# Design review: a minibinder against the acyl-CoA reductase LuxC

The target is LuxC, an acyl-CoA reductase from Gammaproteobacteria, and the chain shown may be one domain of it. The site is a mostly helical surface that mixes hydrophobic and charged side chains.

Target sequence: MKNSLQTRVNKIKLCLTTLREANWSFSEDENTQQFCLSRLERLTENQLLEQKIHRELGGKYWHAPKRLLIIVSEKDPLGTLEALCAAYLIGSKIRLKARISINYLQQVKRILSLDDEECEIIDWQSHLQNDQQILSGVDTVLLAGGEALIQHYRQITPPHIKLVELGPKISGMAIIGKQLPAIELILYDIALFHQQVCSSPRFILLDNPLAAEALYHQLITTLDHLPILSDNLRLQGISQFREHRFTYSLSAPDKPSVYSEKTGWGVTYQTEFAPQAWLTQGFQLVVAPIEDSLKQAQTLWPGRLQTLGYFGDLDSLSLQQYSFTRYCPIGRMHQRPIHAPHDGFFMLSALVNFISKEENGDK

Starting binder, 79 residues: SSRIQLIFKQMADVLKDAQDPQLKRLRRILLEVVAAGENADPRKVDEVEALLERMIADPKFAKYTRLFKLLLPFTRENQ

This is the structural model for those sequences.
């Protein structure tokens, strides 16, 4: 069979290598660009794709959806690539909604040698498409996006169409003990993708007040140099930090929030999460026993915690009590291994239907 | 008094980019009280209270209603 699973893996590796060797432009931000190119290389290394396939599908009978609808966030161009590659690997026909990434996805489609029947890219801005047309002939929907998108498709999708959902997620950091990681590691994880993706940290938990005070002062010196994605995001950040300073002052604060009017980035310092627990372009320093803070985070964001970047003794925590699905060192929050679970499940396994082939003598 | 001046200054910062004439007026009076310090005219604080009560009741300012309700008690502590 010409389209064996290994043949499809080899085509994906060719696609990733072609994009990397062409120095495809993923971002104007140099650090983000180098991350994207490095990730293309990592995806082809050490038989990681083969290991993913073996772990998720090996030794099993399964069939893919005939047609898979993909609706995923375009803020991370590697996310759209990974979703398309997952569908290609399992052999599904692809229908993909895009707004920003149309030209990029057409290039990927061409490299994979997919015709319009095999891969249909639909422009969100086209008035010719509606929800009934986009679901026509679809067996499974892969959704990644905000609450409103998820709720919409839950309401309109017939019961015979499977939904695989990657809802909005929140990540954070924990620094356990007296020592701090190099600040460059903290800033790398925050600044990459302008803090706009699910693996971006939104808070830093600390259990040592001296370490927390040192970090607070170090972060303040960095705010004017953090990247600006857009003027609208800068103004939203400024407005948010002004409101935070006002409400936090009502409780007689020990240390005020500090923000940059130049960039809209800021930092807060408190002993529990503030009423505005979600901050855009910045993060909360929460200074309390780590497990108290983790319990509070779980209450604030039920079912939405993704990655905890740590520094210090992770084994001191009762990890199974918390709904985080990934623990990694600070500085590596965006480097989820391709063969690791994604948000607590395995993507290829979630997209296929397994077949139980039962024989005489099976118990 | 110094706590009230801090709180008024920070509310004025919240309103810094507001375009509505009534929000601009509120901001101006808040800053006048801050600038006067110990010598603040009690009538200006009364004016802040009256503006806040009207704006809390007005759906036009719903974006600020929670914050205005938090500010309102501080206008009454100095009466």
């Amino acid at each position: 069979m010409k389209n064996s699973l290994q043949t499809r893996v080899n085509k994906i590796k060719l696609c990733l290598t072609t994009l990397r060797e062409a120095n495809w432009s993923f971002s104007e931000d140099e650090n983000t660009q180098q991350f994207c190119l490095s990730r293309l290389e990592r995806l082809t290394e050490n038989q990681l794709l083969e290991q993913k396939i073996h772990r998720e599908l090996g030794g099993k009978y399964w069939h893919a959806p005939k047609r898979l609808l993909i609706i995923v966030s375009e803020k991370d161009p590697l996310g759209t690539l990974e979703a398309l590659c997952a569908a290609y690997l399992i052999g599904s026909k692809i229908r993909l909604k895009a707004r920003i990434s149309i030209n990029y996805l057409q290039q990927v489609k061409r490299i994979l040698s997919l015709d319009d029947e095999e891969c249909e890219i639909i422009d969100w801005q086209s008035h010719l498409q509606n929800d009934q047309q986009i679901l026509s002939g679809v067996d499974t929907v892969l959704l990644a996006g905000g609450e409103a998108l998820i709720q919409h498709y839950r309401q309109i999708t017939p019961p015979h169409i499977k939904l695989v959902e990657l809802g909005p997620k929140i990540s954070g950091m924990a620094i356990i003990g007296k020592q701090l990681p190099a600040i460059e590691l903290i800033l790398y994880d925050i600044a990459l993708f302008h803090q706009q993706v699910c693996s971006s940290p939104r808070f830093i938990l600390l259990d040592n007040p001296l370490a927390a005070e040192a970090l607070y002062h170090q972060l303040i010196t960095t705010l004017d140099h953090l990247p600006i994605l857009s003027d609208n995001l800068r103004l939203q950040g400024i407005s948010q930090f002004r409101e935070h300073r006002f409400t936090y002052s009502l409780s007689a604060p020990d240390k005020p929030s500090v923000y940059s009017e130049k960039t809209g980035w800021g930092v807060t310092y408190q002993t529990e999460f503030a009423p505005q627990a979600w901050l855009t372009q910045g993060f909360q320093l929460v200074v309390a026993p780590i497990e108290d803070s983790l319990k509070q985070a779980q209450t604030l964001w039920p079912g939405r915690l993704q990655t905890l970047g740590y520094f210090g003794d992770l084994d001191s925590l009762s990890l199974q009590q918390y709904s985080f699905t990934r623990y990694c060192p600070i500085g590596r929050m965006h480097q989820r291994p391709i063969h690791a679970p994604h948000d607590g499940f395995f993507m290829l396994s979630a997209l296929v239907n397994f077949i139980s082939k039962e024989e005489n003598g099976d118990k | 008094s110094s706590r009230i001046q801090l709180i008024f200054k920070q509310m004025a910062d919240v309103l810094k980019d507001a375009q509505d004439p009534q929000l601009k007026r509120l901001r101006r009076i808040l800053l006048e009280v801050v600038a006067a310090g110990e010598n603040a005219d009690p009538r200006k604080v009364d004016e802040v209270e009256a503006l806040l009560e009207r704006m809390i009741a007005d759906p036009k300012f719903a974006k600020y209603t929670r914050l205005f309700k938090l500010l309102l008690p501080f206008t009454r502590e100095n009466q």

All structures and binding effects here are computed predictions, and none is measured.

The starting binder meets the site with helices 1 and 4. Its I7, Q10, M11, L67, L70 and L71 gather around target F246. Binder I7, L70 and F74 touch target L250, whose backbone accepts a hydrogen bond from binder R3. Binder V14, K16 and D17 sit by target R242. Each design mutates the best binder so far, called the baseline, and is compared with it.

## 1. V14A

V14A leaves the binder's predicted hold on the target looser than the baseline's. In helix 1, V14 rests against target R242 and E243, whereas the alanine variant cannot be placed reliably on the target. Alanine lacks two of valine's methyl groups, so the loss suggests that their packing helps seat the helix. Valine stays.

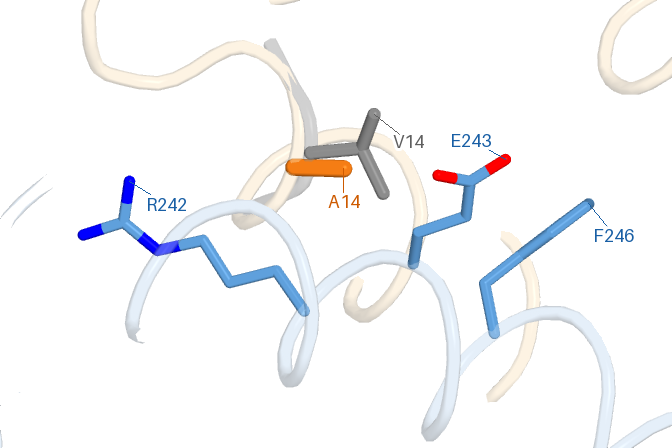
V14A overlaid on the baseline pose, with the old side chain in gray, the new one in orange and target R242, E243 and F246 in blue. In every panel, a dashed line is a polar contact in that particular model; the discussion ignores those that don't recur across predictions.

## 2. K16E/L67H/L70Y

With K16E/L67H/L70Y, predicted binding goes down. In the baseline, K16 of helix 1 forms a salt bridge with target E261 but lies against the similarly charged R242. In helix 4, L67 touches target E243 and F246, and L70 touches F246 and L250.

The variant has no dependable pose from which to read new contacts. Polar rings may fit poorly where the leucines meet target F246, but the loss cannot be assigned to any one mutation. The baseline stands.

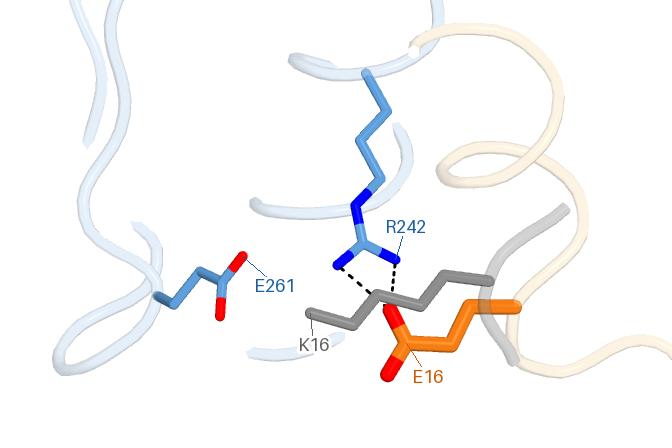
Binder mutation K16E beside target R242 and E261.

## 3. K16E/L70K

For K16E/L70K, the call on predicted binding is favorable. Binder E16 still lies against target R242 and now forms a salt bridge with it, turning a repulsion into an attraction. Binder K70 keeps the contact with target F246 and trades L250 for T247, as lysine's long hydrocarbon stem can pack much like leucine. Binder R3 loses its hydrogen bond.

The charge reversal is a plausible source of the gain, though it is not isolated. Since design 2 also contains K16E, its loss probably involves L67H, L70Y or both. K16E/L70K becomes the baseline.

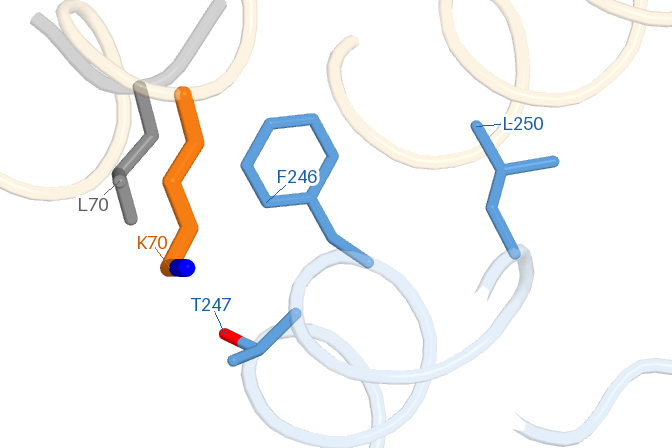
Binder mutation L70K with target F246, T247 and L250.

## 4. F74Y

The binder bearing F74Y is predicted to perform about like the baseline. Either ring at this helix 4 position leans on target L250, and tyrosine's hydroxyl gains no partner on the target. The added polarity seems tolerated without benefit, and F74 stays.

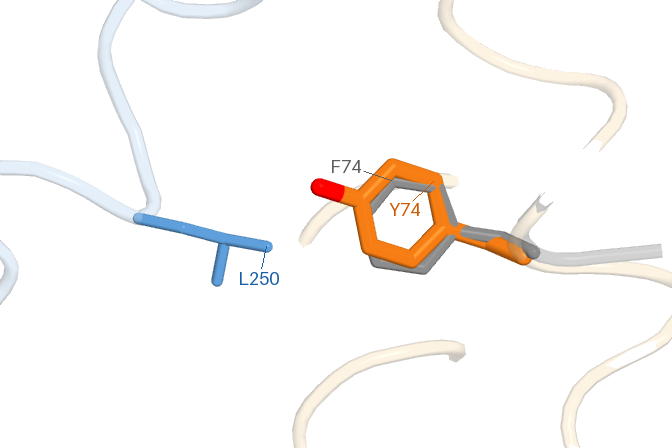
Binder mutation F74Y next to target L250.

## 5. E16W/L67M

E16W/L67M leaves the modelled hold on the target roughly as it is. Binder W16 gives up the salt bridge to target R242 but still touches that residue, reaches L235 and hydrogen bonds to S239. Binder M67 meets target E243 and F246 as the leucine does.

The indole's new contacts may offset the lost charge pair, although the methionine's share is unknown. Neither mutation is carried forward.

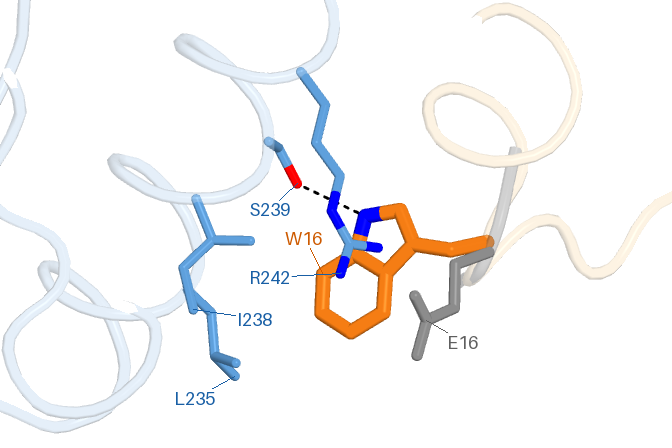
Binder mutation E16W with target L235, I238, S239 and R242.

## 6. D17F

With D17F, predicted binding goes up. D17, in the loop after helix 1, forms a salt bridge with target R242 in the starting binder but only grazes it in the baseline. F17 instead settles against target L235 and I238.

This mutation is isolated, and the likely reason for the gain is that an underused charge gives way to a ring that covers hydrophobic surface. D17F joins the baseline.

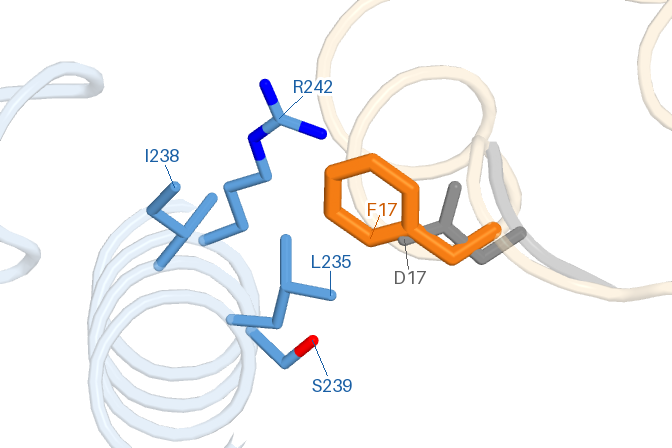
Binder mutation D17F with target L235, I238, S239 and R242.

## 7. I7V/Q10E/K63G

For I7V/Q10E/K63G, the computed effect on binding is unfavorable. In helix 1, V7 retains isoleucine's contacts with target F246 and L250. Binder E10 keeps glutamine's contact with target F246 and its hydrogen bond to S249, while packing against R245 becomes a salt bridge. Position 63 in helix 4 has no lasting target contact before or after.

These contacts do not explain the loss. Glycine may destabilize helix 4, but it is not tested alone. The baseline is unchanged.

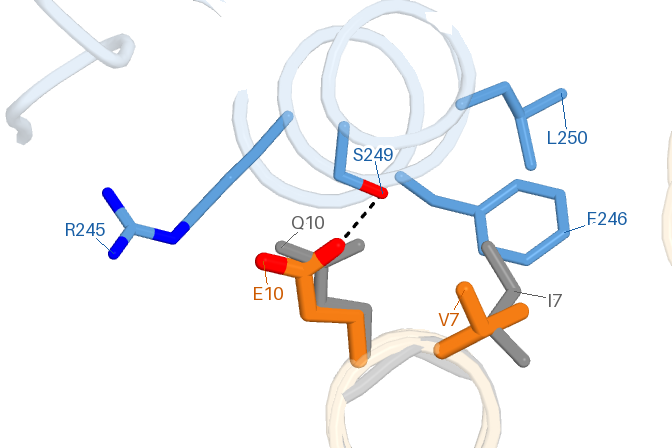
Binder mutations Q10E and I7V with target R245, F246, S249 and L250.

## 8. L6G/V14S/F17L

The binder bearing L6G/V14S/F17L is predicted to underperform the baseline by a wide margin. Beforehand, L6 in helix 1 brushes target S249 and L250, V14 meets R242 and E243, and F17 covers L235 and I238. Afterward, no convincing binding arrangement emerges.

Serine removes bulk at position 14, echoing V14A. Glycine may also loosen the helix, and leucine may cover less surface than phenylalanine. These effects cannot be separated, and all three mutations are dropped.

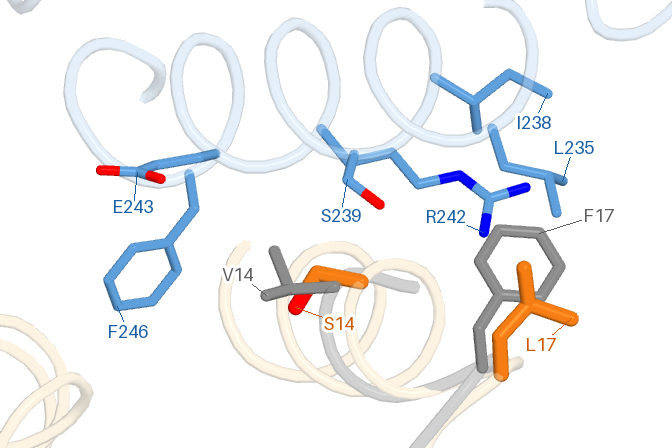
V14S and F17L overlaid on the baseline pose, near target L235, I238, R242, E243 and F246.

## 9. F17Y/R66Y/K70N

F17Y/R66Y/K70N loosens the predicted hold relative to the baseline. Binder Y17 keeps target L235 but loses I238, and the shorter N70 keeps target F246 but loses T247. Position 66 in helix 4 exchanges a glancing contact with target Q276 for an equally faint one with T247.

Thinner packing at position 17 or 70 could account for the loss, and a hydroxyl may be ill suited to the hydrophobic patch. None of the mutations is kept.

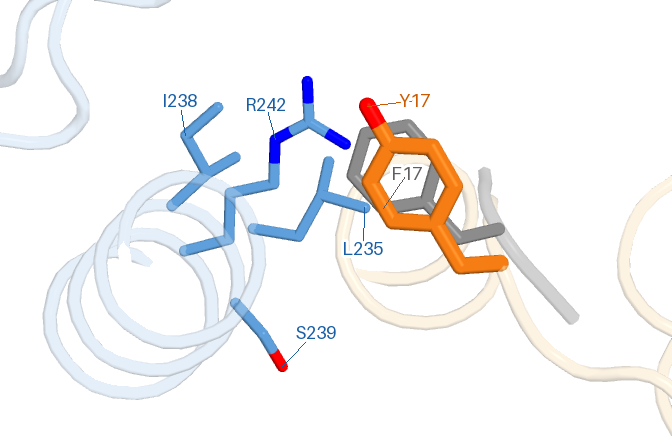
Binder mutation F17Y with target L235, I238, S239 and R242.

## 10. I7V/D13N

With I7V/D13N, binding is expected to fall. Binder V7 still touches target L250 but no longer reaches F246. Also in helix 1, N13 preserves aspartate's packing and backbone hydrogen bond with target R242.

Valine's shorter reach may matter, although it does touch F246 in design 7. Removing a negative charge beside the target's arginine is another possible cause. The baseline remains.

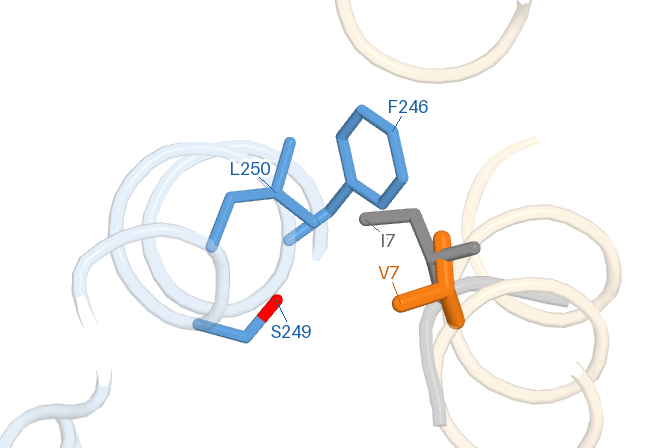
Binder mutation I7V with target F246, S249 and L250.

## 11. L6Q/F17Y/F74L

For L6Q/F17Y/F74L, the verdict on predicted binding is unfavorable. Binder Q6 loses leucine's light touch on target S249 and L250. Y17 again holds target L235 without I238, and L74 only skims target L250, against which phenylalanine packs.

Both ends of the interface thus lose hydrophobic contact, which may explain the result. F17Y appears in a second losing design, but again with other mutations. The set is discarded.

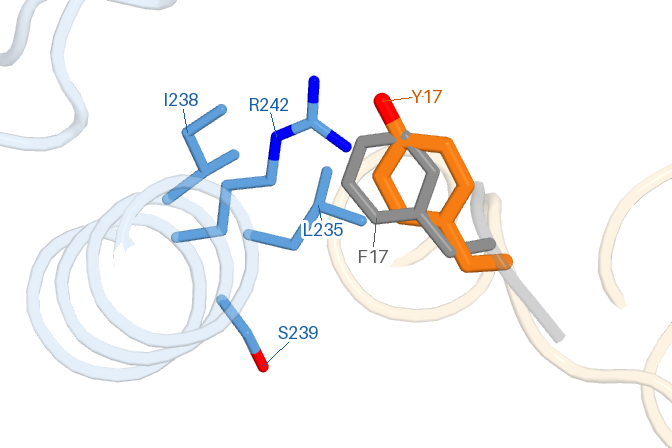
Binder mutation F17Y alongside target L235, I238, S239 and R242.

## 12. I7V/Q10E/Q79R

The binder bearing I7V/Q10E/Q79R is predicted to outperform the baseline. V7 keeps target F246 and L250 and adds S249. E10 lies against target R245 and F246, gaining a salt bridge to R245 and losing the hydrogen bond to S249. The binder's terminal position 79 makes no persistent target contact as either residue.

The salt bridge suits this surface, yet design 7 has the same I7V/Q10E pair on the same baseline and loses. The difference may reflect a cost of K63G or an indirect benefit of Q79R, and the contacts do not settle it. All three mutations enter the baseline.

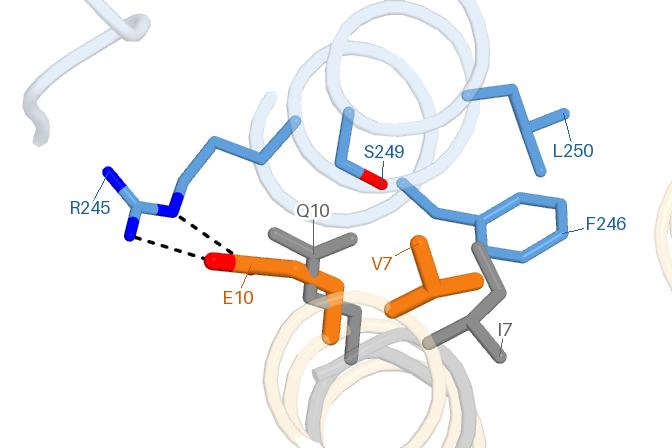
Binder mutations Q10E and I7V alongside target R245, F246, S249 and L250.

## 13. M11V/V14H/L67W

M11V/V14H/L67W leaves the predicted hold far looser than the baseline's. The replaced residues are central: M11 in helix 1 meets target F246, V14 meets R242 and E243, and L67 meets E243 and F246.

The variant's placement is too uncertain to give contacts. Valine may fall short at position 11, while histidine and tryptophan may crowd the target helix. The baseline is retained.

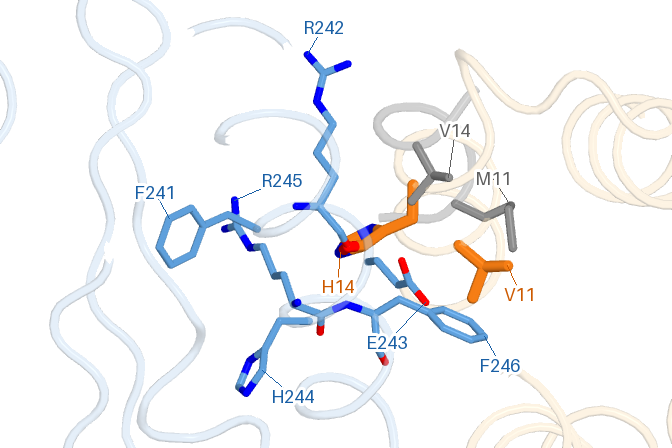
Binder mutations V14H and M11V with target residues F241 through F246.

## 14. E10F/E16Q/L71M

With E10F/E16Q/L71M, predicted binding drops sharply. In the baseline, E10 and E16 pair with target R245 and R242, and L71 in helix 4 touches target F246. The variant finds no reliable pose.

Removing both charges is a plausible cause, but design 5 tolerates losing E16 when tryptophan adds other contacts. The bulk of F10 or the change at position 71 may also contribute. None is adopted.

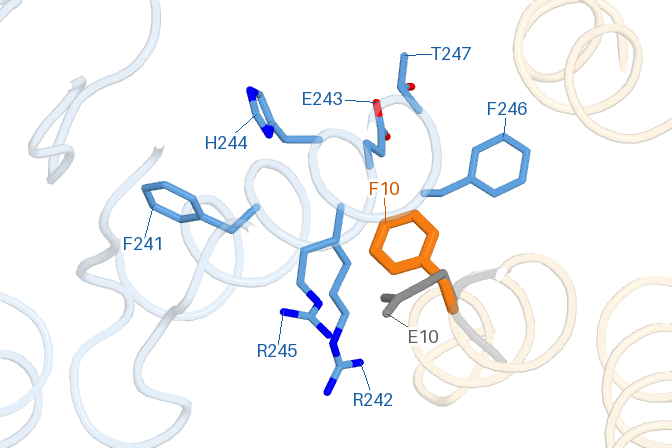
E10F overlaid on the baseline pose, with target residues F241 through T247.

## The final binder and the target's preferences

Design 12 is the best overall and carries I7V/Q10E/K16E/D17F/L70K/Q79R. It is predicted to bind far better than the starting binder, with a confidently modelled interface.

Final sequence: SSRIQLVFKEMADVLEFAQDPQLKRLRRILLEVVAAGENADPRKVDEVEALLERMIADPKFAKYTRLFKKLLPFTRENR

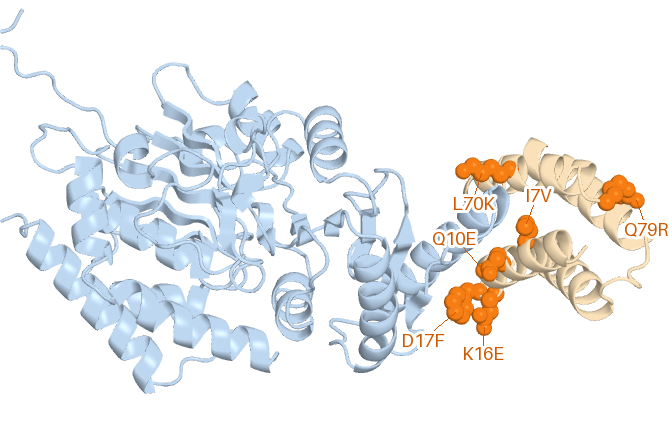
The final complex, with the target in pale blue, the binder in pale orange and side chains that differ from the start as orange spheres.

The predictions favor hydrophobic packing around target F246 and L250, supplied by binder V7, M11, L67, L71 and an aromatic ring at 74. Lysine fits at 70, where it ends up against target L250, and binder R3 regains its hydrogen bond to that residue's backbone. Valine is preferred at 14, since every design that replaces it fares worse.

Around this core, the predictions favor acidic side chains facing the target's arginines: E10 by R245, and D13 and E16 by R242. None of these is tested alone, and E16 also lies near the like charge of target E261. Phenylalanine at 17 gives the only isolated gain, although its packing on target L235 and I238 is not among the final model's contacts.

The changes to avoid, by these predictions, are shrinking position 14 and, less certainly because they come in combinations, placing glycine in the helices, tyrosine at 17, or rings at 10, 14 and 67.